A tryptophan set in an arginine-rich loop is the most distinctive residue of this site on 2-amino-4-hydroxy-6-hydroxymethyldihydropteridine diphosphokinase, a folate-pathway enzyme, here from Bacillota. The binder is a nanobody, numbered sequentially along its chain. All structures are predicted, and the effect of each substitution is inferred from the modelled interface, not measured.

Target sequence: MTVCAYLALGSNLGDRAQNLRRAIQRLNEQPGIRVLRVSSVYETDPFGYVEQDAFLNMAIAVETEQSPDQLLETALSVERELGRVRTVRWGPRTIDIDLLLYGTSRVSQDNLMIPHPGLSERAFVLVPLRDVWEGGVLPEHNQTIDHYLSLLVEDHKGVREWGAINWEIESGPSES

Starting nanobody: EVQLVESGGGLVQAGGSLRLSCVASGIIIGFYSMAWYRQPPGNERDWVATIKAGDIDYADSVKGRFTVSRDNAKNTLYLQMNSLEPEDTATYYCWDNWRQIWGQGTLVTVSS

A model of the two together, with the target as the first chain:
Amino acid sequence: MTVCAYLALGSNLGDRAQNLRRAIQRLNEQPGIRVLRVSSVYETDPFGYVEQDAFLNMAIAVETEQSPDQLLETALSVERELGRVRTVRWGPRTIDIDLLLYGTSRVSQDNLMIPHPGLSERAFVLVPLRDVWEGGVLPEHNQTIDHYLSLLVEDHKGVREWGAINWEIESGPSES
Amino acid sequence: EVQLVESGGGLVQAGGSLRLSCVASGIIIGFYSMAWYRQPPGNERDWVATIKAGDIDYADSVKGRFTVSRDNAKNTLYLQMNSLEPEDTATYYCWDNWRQIWGQGTLVTVSS
């Protein structure tokens, strides 16, 4: 039995676009996962400490046979595989993969909550999600993505379209 | 309002132990990427450890000596620090990566 799940991807270290591309490719290669749609890539302003690059953020829709727990473990495994840049200041992760939605399911476990509790809190999540979302109202929320964005006007201003990623090639150009 | 409040810092002799707490209010911190950072006197903040779900990563300088844990019922993140060295002297900060919020910090001083 397959389910349409939605994932948020973010990167702020190294070749950010390549990190996103590789994450999509590795997810698509996993047993029982097929990437359906990918969003545009968006850039958000640096927050606070000035030694980090801006975040690149996107969302993807996947068809999966994996359970919510299995999908979480797969996401964490891809993060570990791709993400080891040891820096003293900012930590080892070059890619963040977060599970936003799993069909219409509600999950509440020690290490997993679906819909993601932060789903409607930030524009950098909602703007890319809107690109790949095909429904009207969000599960459990009974409101549209645009409704939530109308409540986040200042946060929305900080989210800029960066470009698109062609994830189906082995490597792309470096960021410029 | 949303706040992260660290506690448990203090003065300790080398070889000693401390447990730091970071209590969150106004938000649930379970499932979110949370981290500990430290700022030695006169230096910039350095990463110490990150927890995301059950996946935990440590800086090489603290592996085997420091342990991160999280109690979702108490909405609290912990840092257990063992075998402390003078180089561990710093203000320790809790960080919520999703909301990009720092705590106020708690000072740890390790005497030689």

At the start, the nanobody's framework residues Y37 and W47 rest against that tryptophan, the target's W90. Each round alters the reference, meaning the best design so far, and is compared with it.

Round 1 combines Y32R, D55M and R99K. Binder Y32 lies against target H116 and P117 and hydrogen-bonds to the G118 backbone, D55 pairs with target R80 and R93, and R99 with target E121. The variant ranks lower and is dropped. R32 now pairs with E121, M55 touches L76 and R80, and K99 lies along E121 and R122. The new salt bridge probably cannot repay the lost ring and charge pairs.

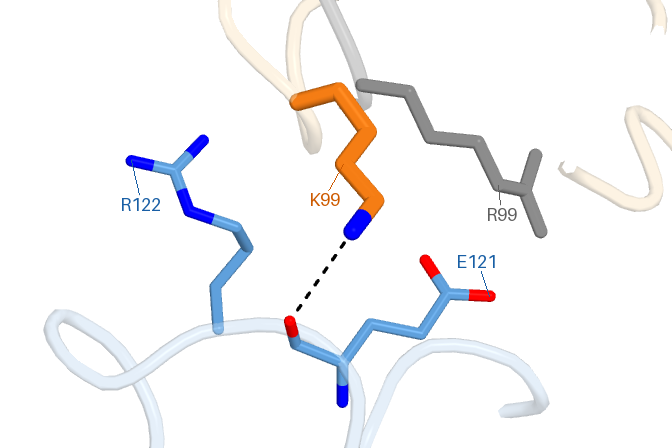
R99K beside target E121 and R122, with the old side chain gray, the new one orange and target residues blue. Dashes in these pictures mark polar contacts in a single prediction; the text counts only contacts that most of the models share.

Round 2 tries W95A in CDR3, where the tryptophan only grazes target F47. This is expected to help, and it becomes the reference. A95 has no steady contact, but binder F31 gains contacts with target H116 and P117. Removing bulk may let the loops settle differently.

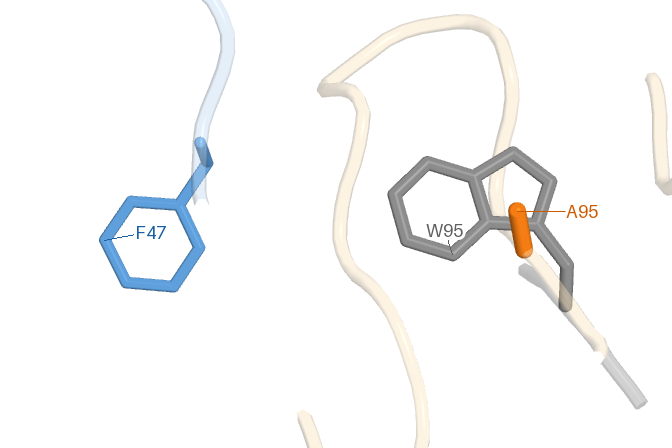
W95A near target F47.

Round 3 makes G26H, K52S and R99H. Binder G26 skims target E121, and R99 touches target R122 and F124. K52, in CDR2, lies along target L76 and E79, forms salt bridges with E79, D96 and D98, and hydrogen-bonds to the I97 backbone. The design ranks far lower. H26 finds no steady partner, H99 hydrogen-bonds to E121, and S52 merely brushes R93. Leaving the acidic cluster without its lysine is the likeliest cost.

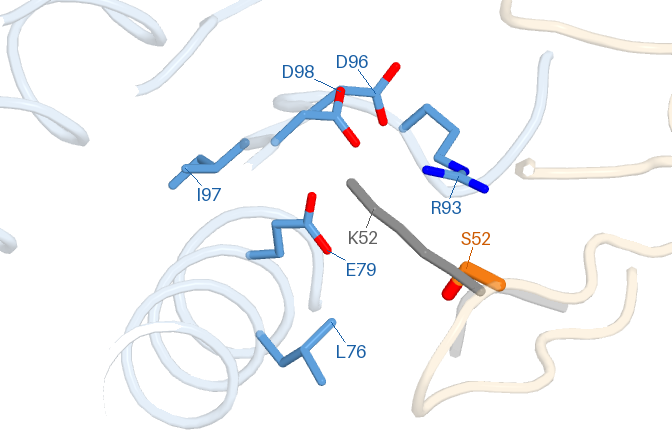
K52S with target L76, E79, R93, D96, I97 and D98.

Round 4 applies K52R alone, at the same lysine among the target's acids. It is expected to hurt. Arginine keeps most contacts but loses target D96, and binder A53 and D55 lose contacts nearby. The broader guanidinium group seems to fit less well, so charge alone is apparently not enough.

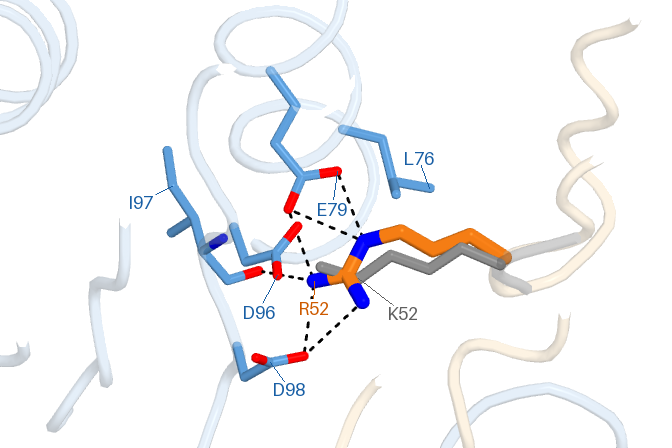
K52R with target E79, D96 and D98.

Round 5 pairs F31Y with R99H. Binder F31, in CDR1, covers target N111, L112, M113 and P117, while R99 sits close to the like-charged target R122. The pair ranks higher and is carried forward. Y31 keeps that patch and adds a hydrogen bond to the Q109 backbone, and H99 hydrogen-bonds to E121. Either the added bond or relief of repulsion could account for the gain.

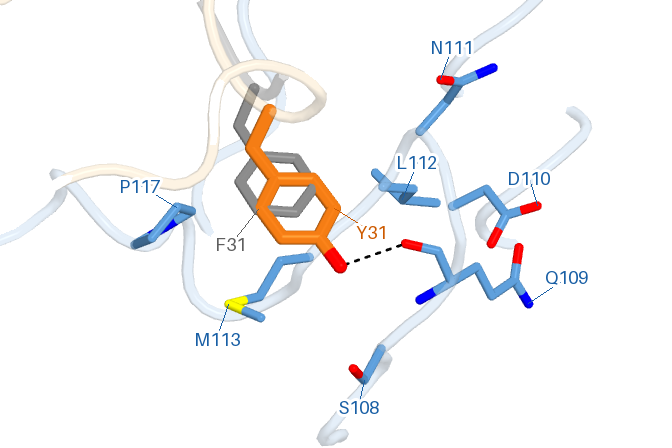
F31Y with target Q109, N111, L112, M113 and P117.

Round 6 introduces G30S, G54R and N97K. Both binder glycines lightly touch target N111, G30 also skims D110, and N97 hydrogen-bonds to target R93. Together the substitutions are expected to help, and all enter the reference. S30 hydrogen-bonds to the D110 backbone, R54 pairs with D69 and E73 on a target helix, and K97 lies against target F55 and pairs with D96. Matching more of the target's acids is a plausible reason, though the credit is shared.

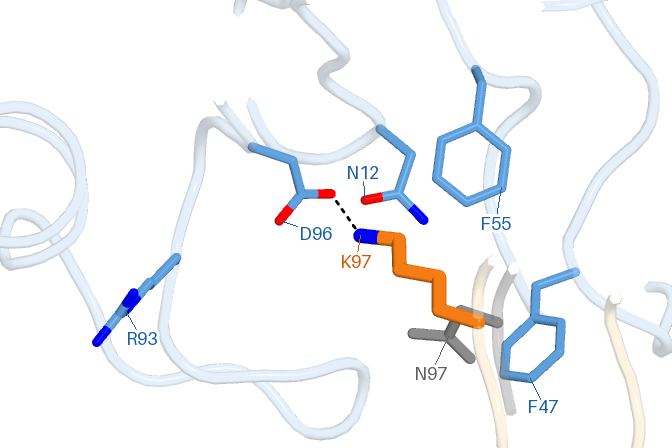
N97K with target F55, R93 and D96.

Round 7 tests A53T, where the alanine rests against target L72. The result ranks lower. Threonine touches L76 and N111 instead, while binder R54 loses target D69 and binder D55 loses L76. A branched side chain probably nudges CDR2 out of place on the helix.

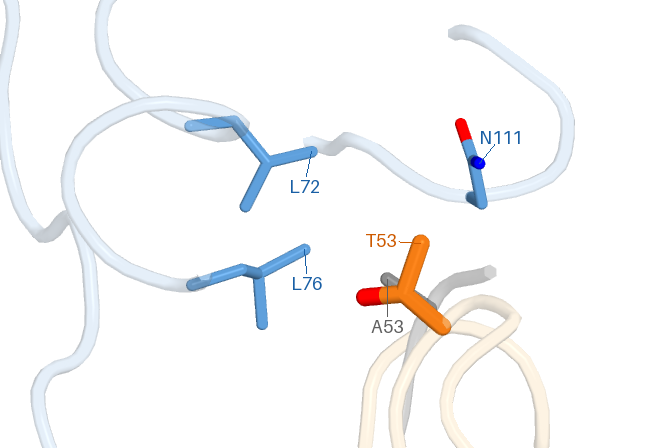
A53T with target L72, L76 and N111.

Round 8 makes Y31F and K97N, at the tyrosine bonded to the target's Q109 backbone and the lysine engaging target F55 and D96. These reversions are expected to hurt. F31 keeps the surrounding patch without the hydrogen bond, and N97 has no steady contact. Losing the salt bridge may matter more, but this round cannot separate them.

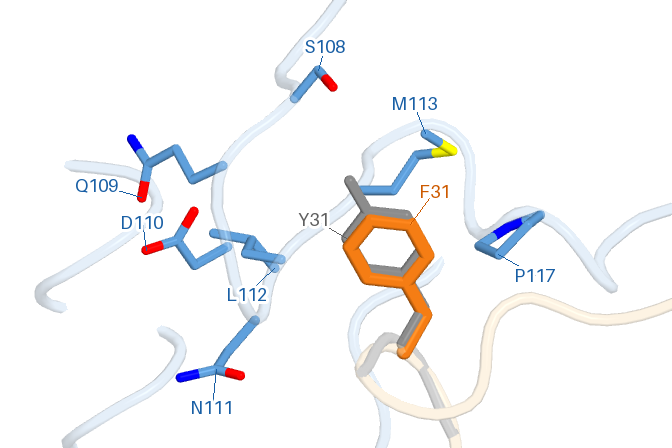
Y31F with target Q109, L112, M113 and P117.

Round 9 combines S30Y and W98D. Binder S30 bonds to the target's D110 backbone. W98, in CDR3, nestles among target D98, H116, G118, F124 and V125, with hydrogen bonds to G118 and R122. The variant ranks far lower. Y30 bonds to the backbone from Q109 to N111, but the new aspartate sits near the target's own D96 and D98. An emptied pocket and charge repulsion probably outweigh anything the tyrosine adds.

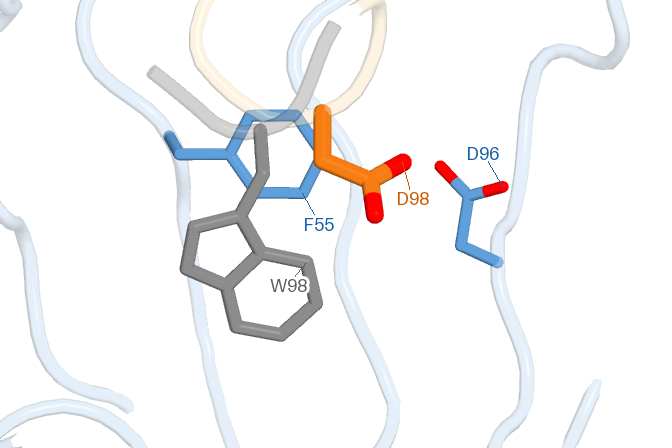
W98D with target F55 and D96, the old binder laid onto the new pose.

Round 10 brings Y31L, H99R and Q100E. Binder Y31 covers the target's L112 patch, H99 bonds to target E121, and Q100 touches target F47. The set is expected to hurt greatly. L31 holds the patch, R99 pairs with E121, and E100 contacts target P46, F47 and F55, but binder K97 loses F55 and D96. The added acid may disturb that lysine, though no single cause is isolated.

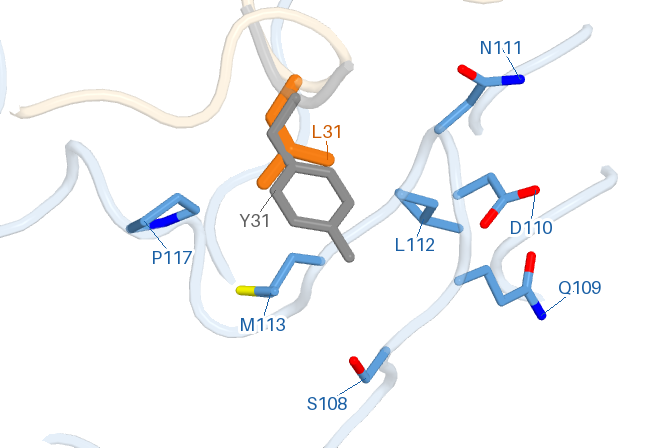
Y31L with target Q109, L112, M113 and P117.

Round 11 tries R54I and D96F. Binder R54 pairs with target D69 and E73, whereas the binder's D96 hardly reaches target F47. This design falls far lower in rank. I54 only grazes N111, and F96 finds no steady partner. The lost salt bridges are a likely cause, although phenylalanine could also distort CDR3.

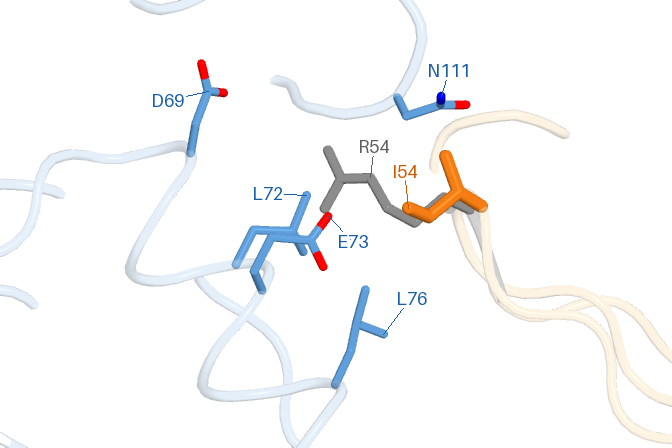
R54I with target D69, E73 and N111.

Round 12 makes Y32L and K97H. The binder's tyrosine lies along target H116 to G118, and its lysine engages target F55 and D96. The pair is expected to hurt substantially. L32 keeps just a faint contact with H116, and H97 one with D96. Leucine cannot supply the hydrogen bond to G118, and the shorter, mostly neutral histidine is probably a poor partner for aspartate.

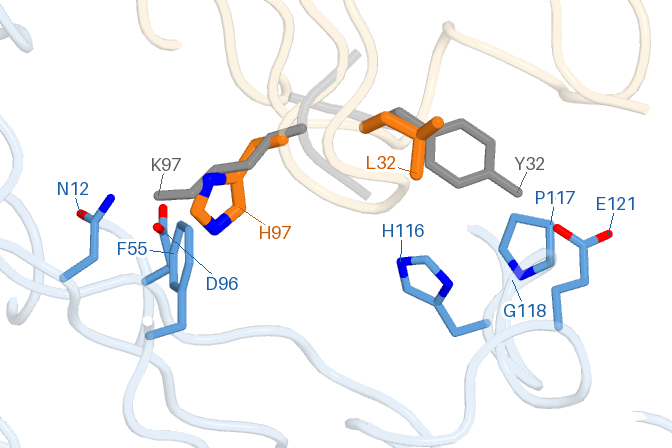
K97H and Y32L with target F55, D96, H116, P117 and G118.

Round 13 combines Y31M, at the tyrosine on the target's L112 patch, with I101K, at an isoleucine just brushing target F47. The variant ranks about level, so the reference stays. M31 covers the same patch and bonds through its backbone to H116, while K101 remains peripheral. Position 31 seems not to require a ring.

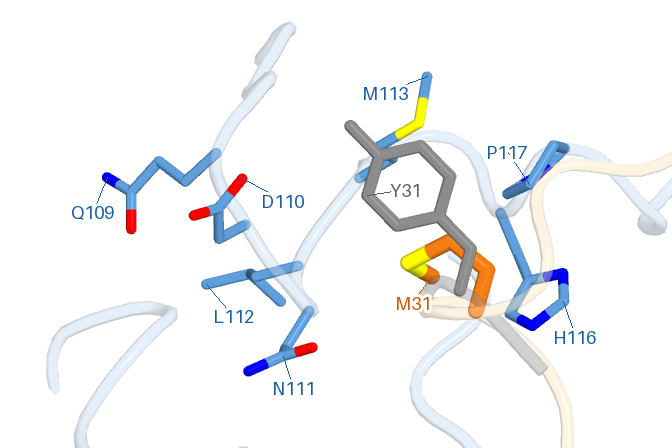
Y31M with target L112, M113, H116 and P117.

Round 14 applies Y32Q and K52Y, replacing the binder's ring on target H116 to G118 and its lysine on target E79 and D98. It ranks far lower. Q32 scarcely meets H116, and Y52 lies against L72 and L76 with no salt bridges. Binder D55 and D57 also lose target R93. The added hydrophobic contact apparently cannot replace what these positions give up.

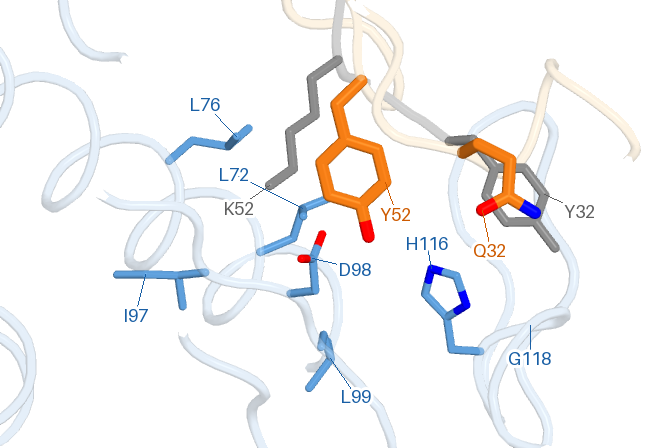
K52Y and Y32Q with target L72, L76, D98, H116 and G118.

Round 15 pairs R54K with D55A. Binder R54 bridges target D69 and E73, and binder D55 bridges target R80 and R93. The change is expected to hurt. K54 only skims N111 despite keeping the charge, and A55 retains faint contact with the arginines. Lysine may lack arginine's reach, and alanine has no charge to offer.

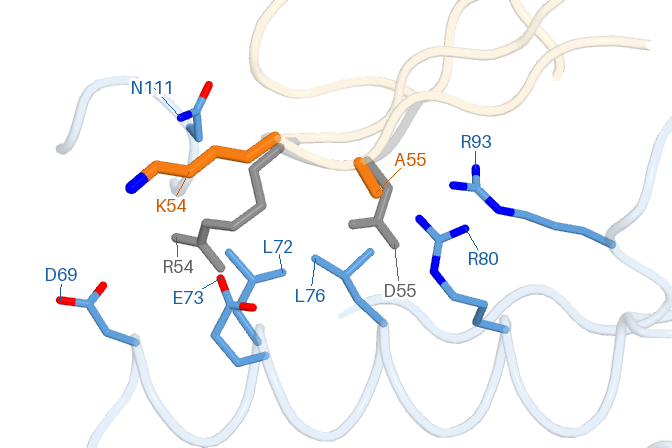
D55A and R54K with target D69, E73, R80 and R93.

Round 16 tests Y31F alone, at the tyrosine that bonds to the target's Q109 backbone. It is expected to make little difference, and the reference is kept. F31 loses that bond but still covers N111, L112, M113 and P117. The hydroxyl thus looks dispensable, which points to K97N for the loss in round 8 and suggests that R99H drove the gain in round 5.

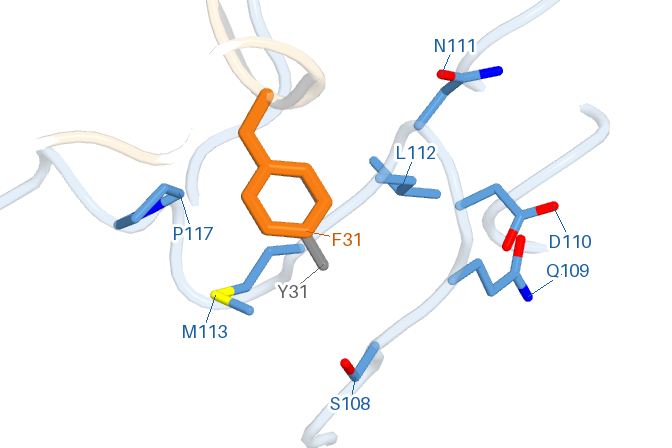
Y31F with target Q109, N111, L112, M113 and P117.

The best design is the one from round 6, carrying G30S, F31Y, G54R, W95A, N97K and R99H. It ranks far higher than the start, and its interface is predicted with confidence.

Final nanobody: EVQLVESGGGLVQAGGSLRLSCVASGIIISYYSMAWYRQPPGNERDWVATIKARDIDYADSVKGRFTVSRDNAKNTLYLQMNSLEPEDTATYYCADKWHQIWGQGTLVTVSS

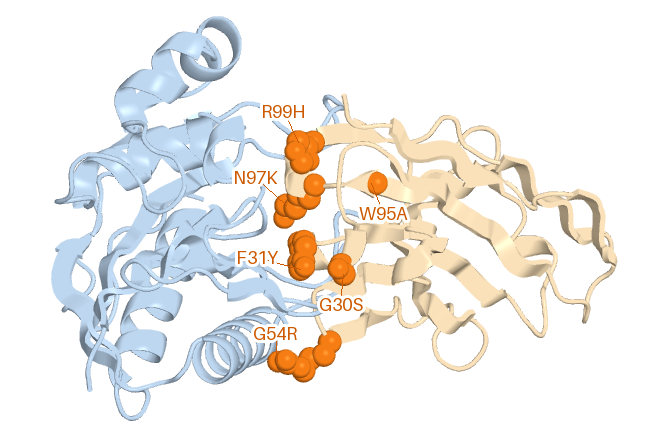
The final complex, target pale blue and binder pale orange, with side chains that differ from the start as orange spheres.

The predictions favor a binder that matches this target's charges closely. That means lysine at binder position 52 for target E79 and D98, lysine at 97 for target D96, arginine at 54 for target D69 and E73, and aspartate at 55 for target R80 and R93. They also favor Y32 along the target's H116 to G118 loop, W98 in the pocket by target F124 and V125, and histidine at 99 beside target E121. The evidence for 32, 54, 55, 98 and 99 comes only from combined substitutions.

Position 31 accepts tyrosine, phenylalanine and apparently methionine over target L112 and M113, while alanine is preferred at 53 and 95. The changes to avoid are added bulk at those alanines, an acid facing the target's D96 and D98, and removal of the paired charges. Even exchanging lysine and arginine at 52 or 54 comes with lost salt bridges in the models.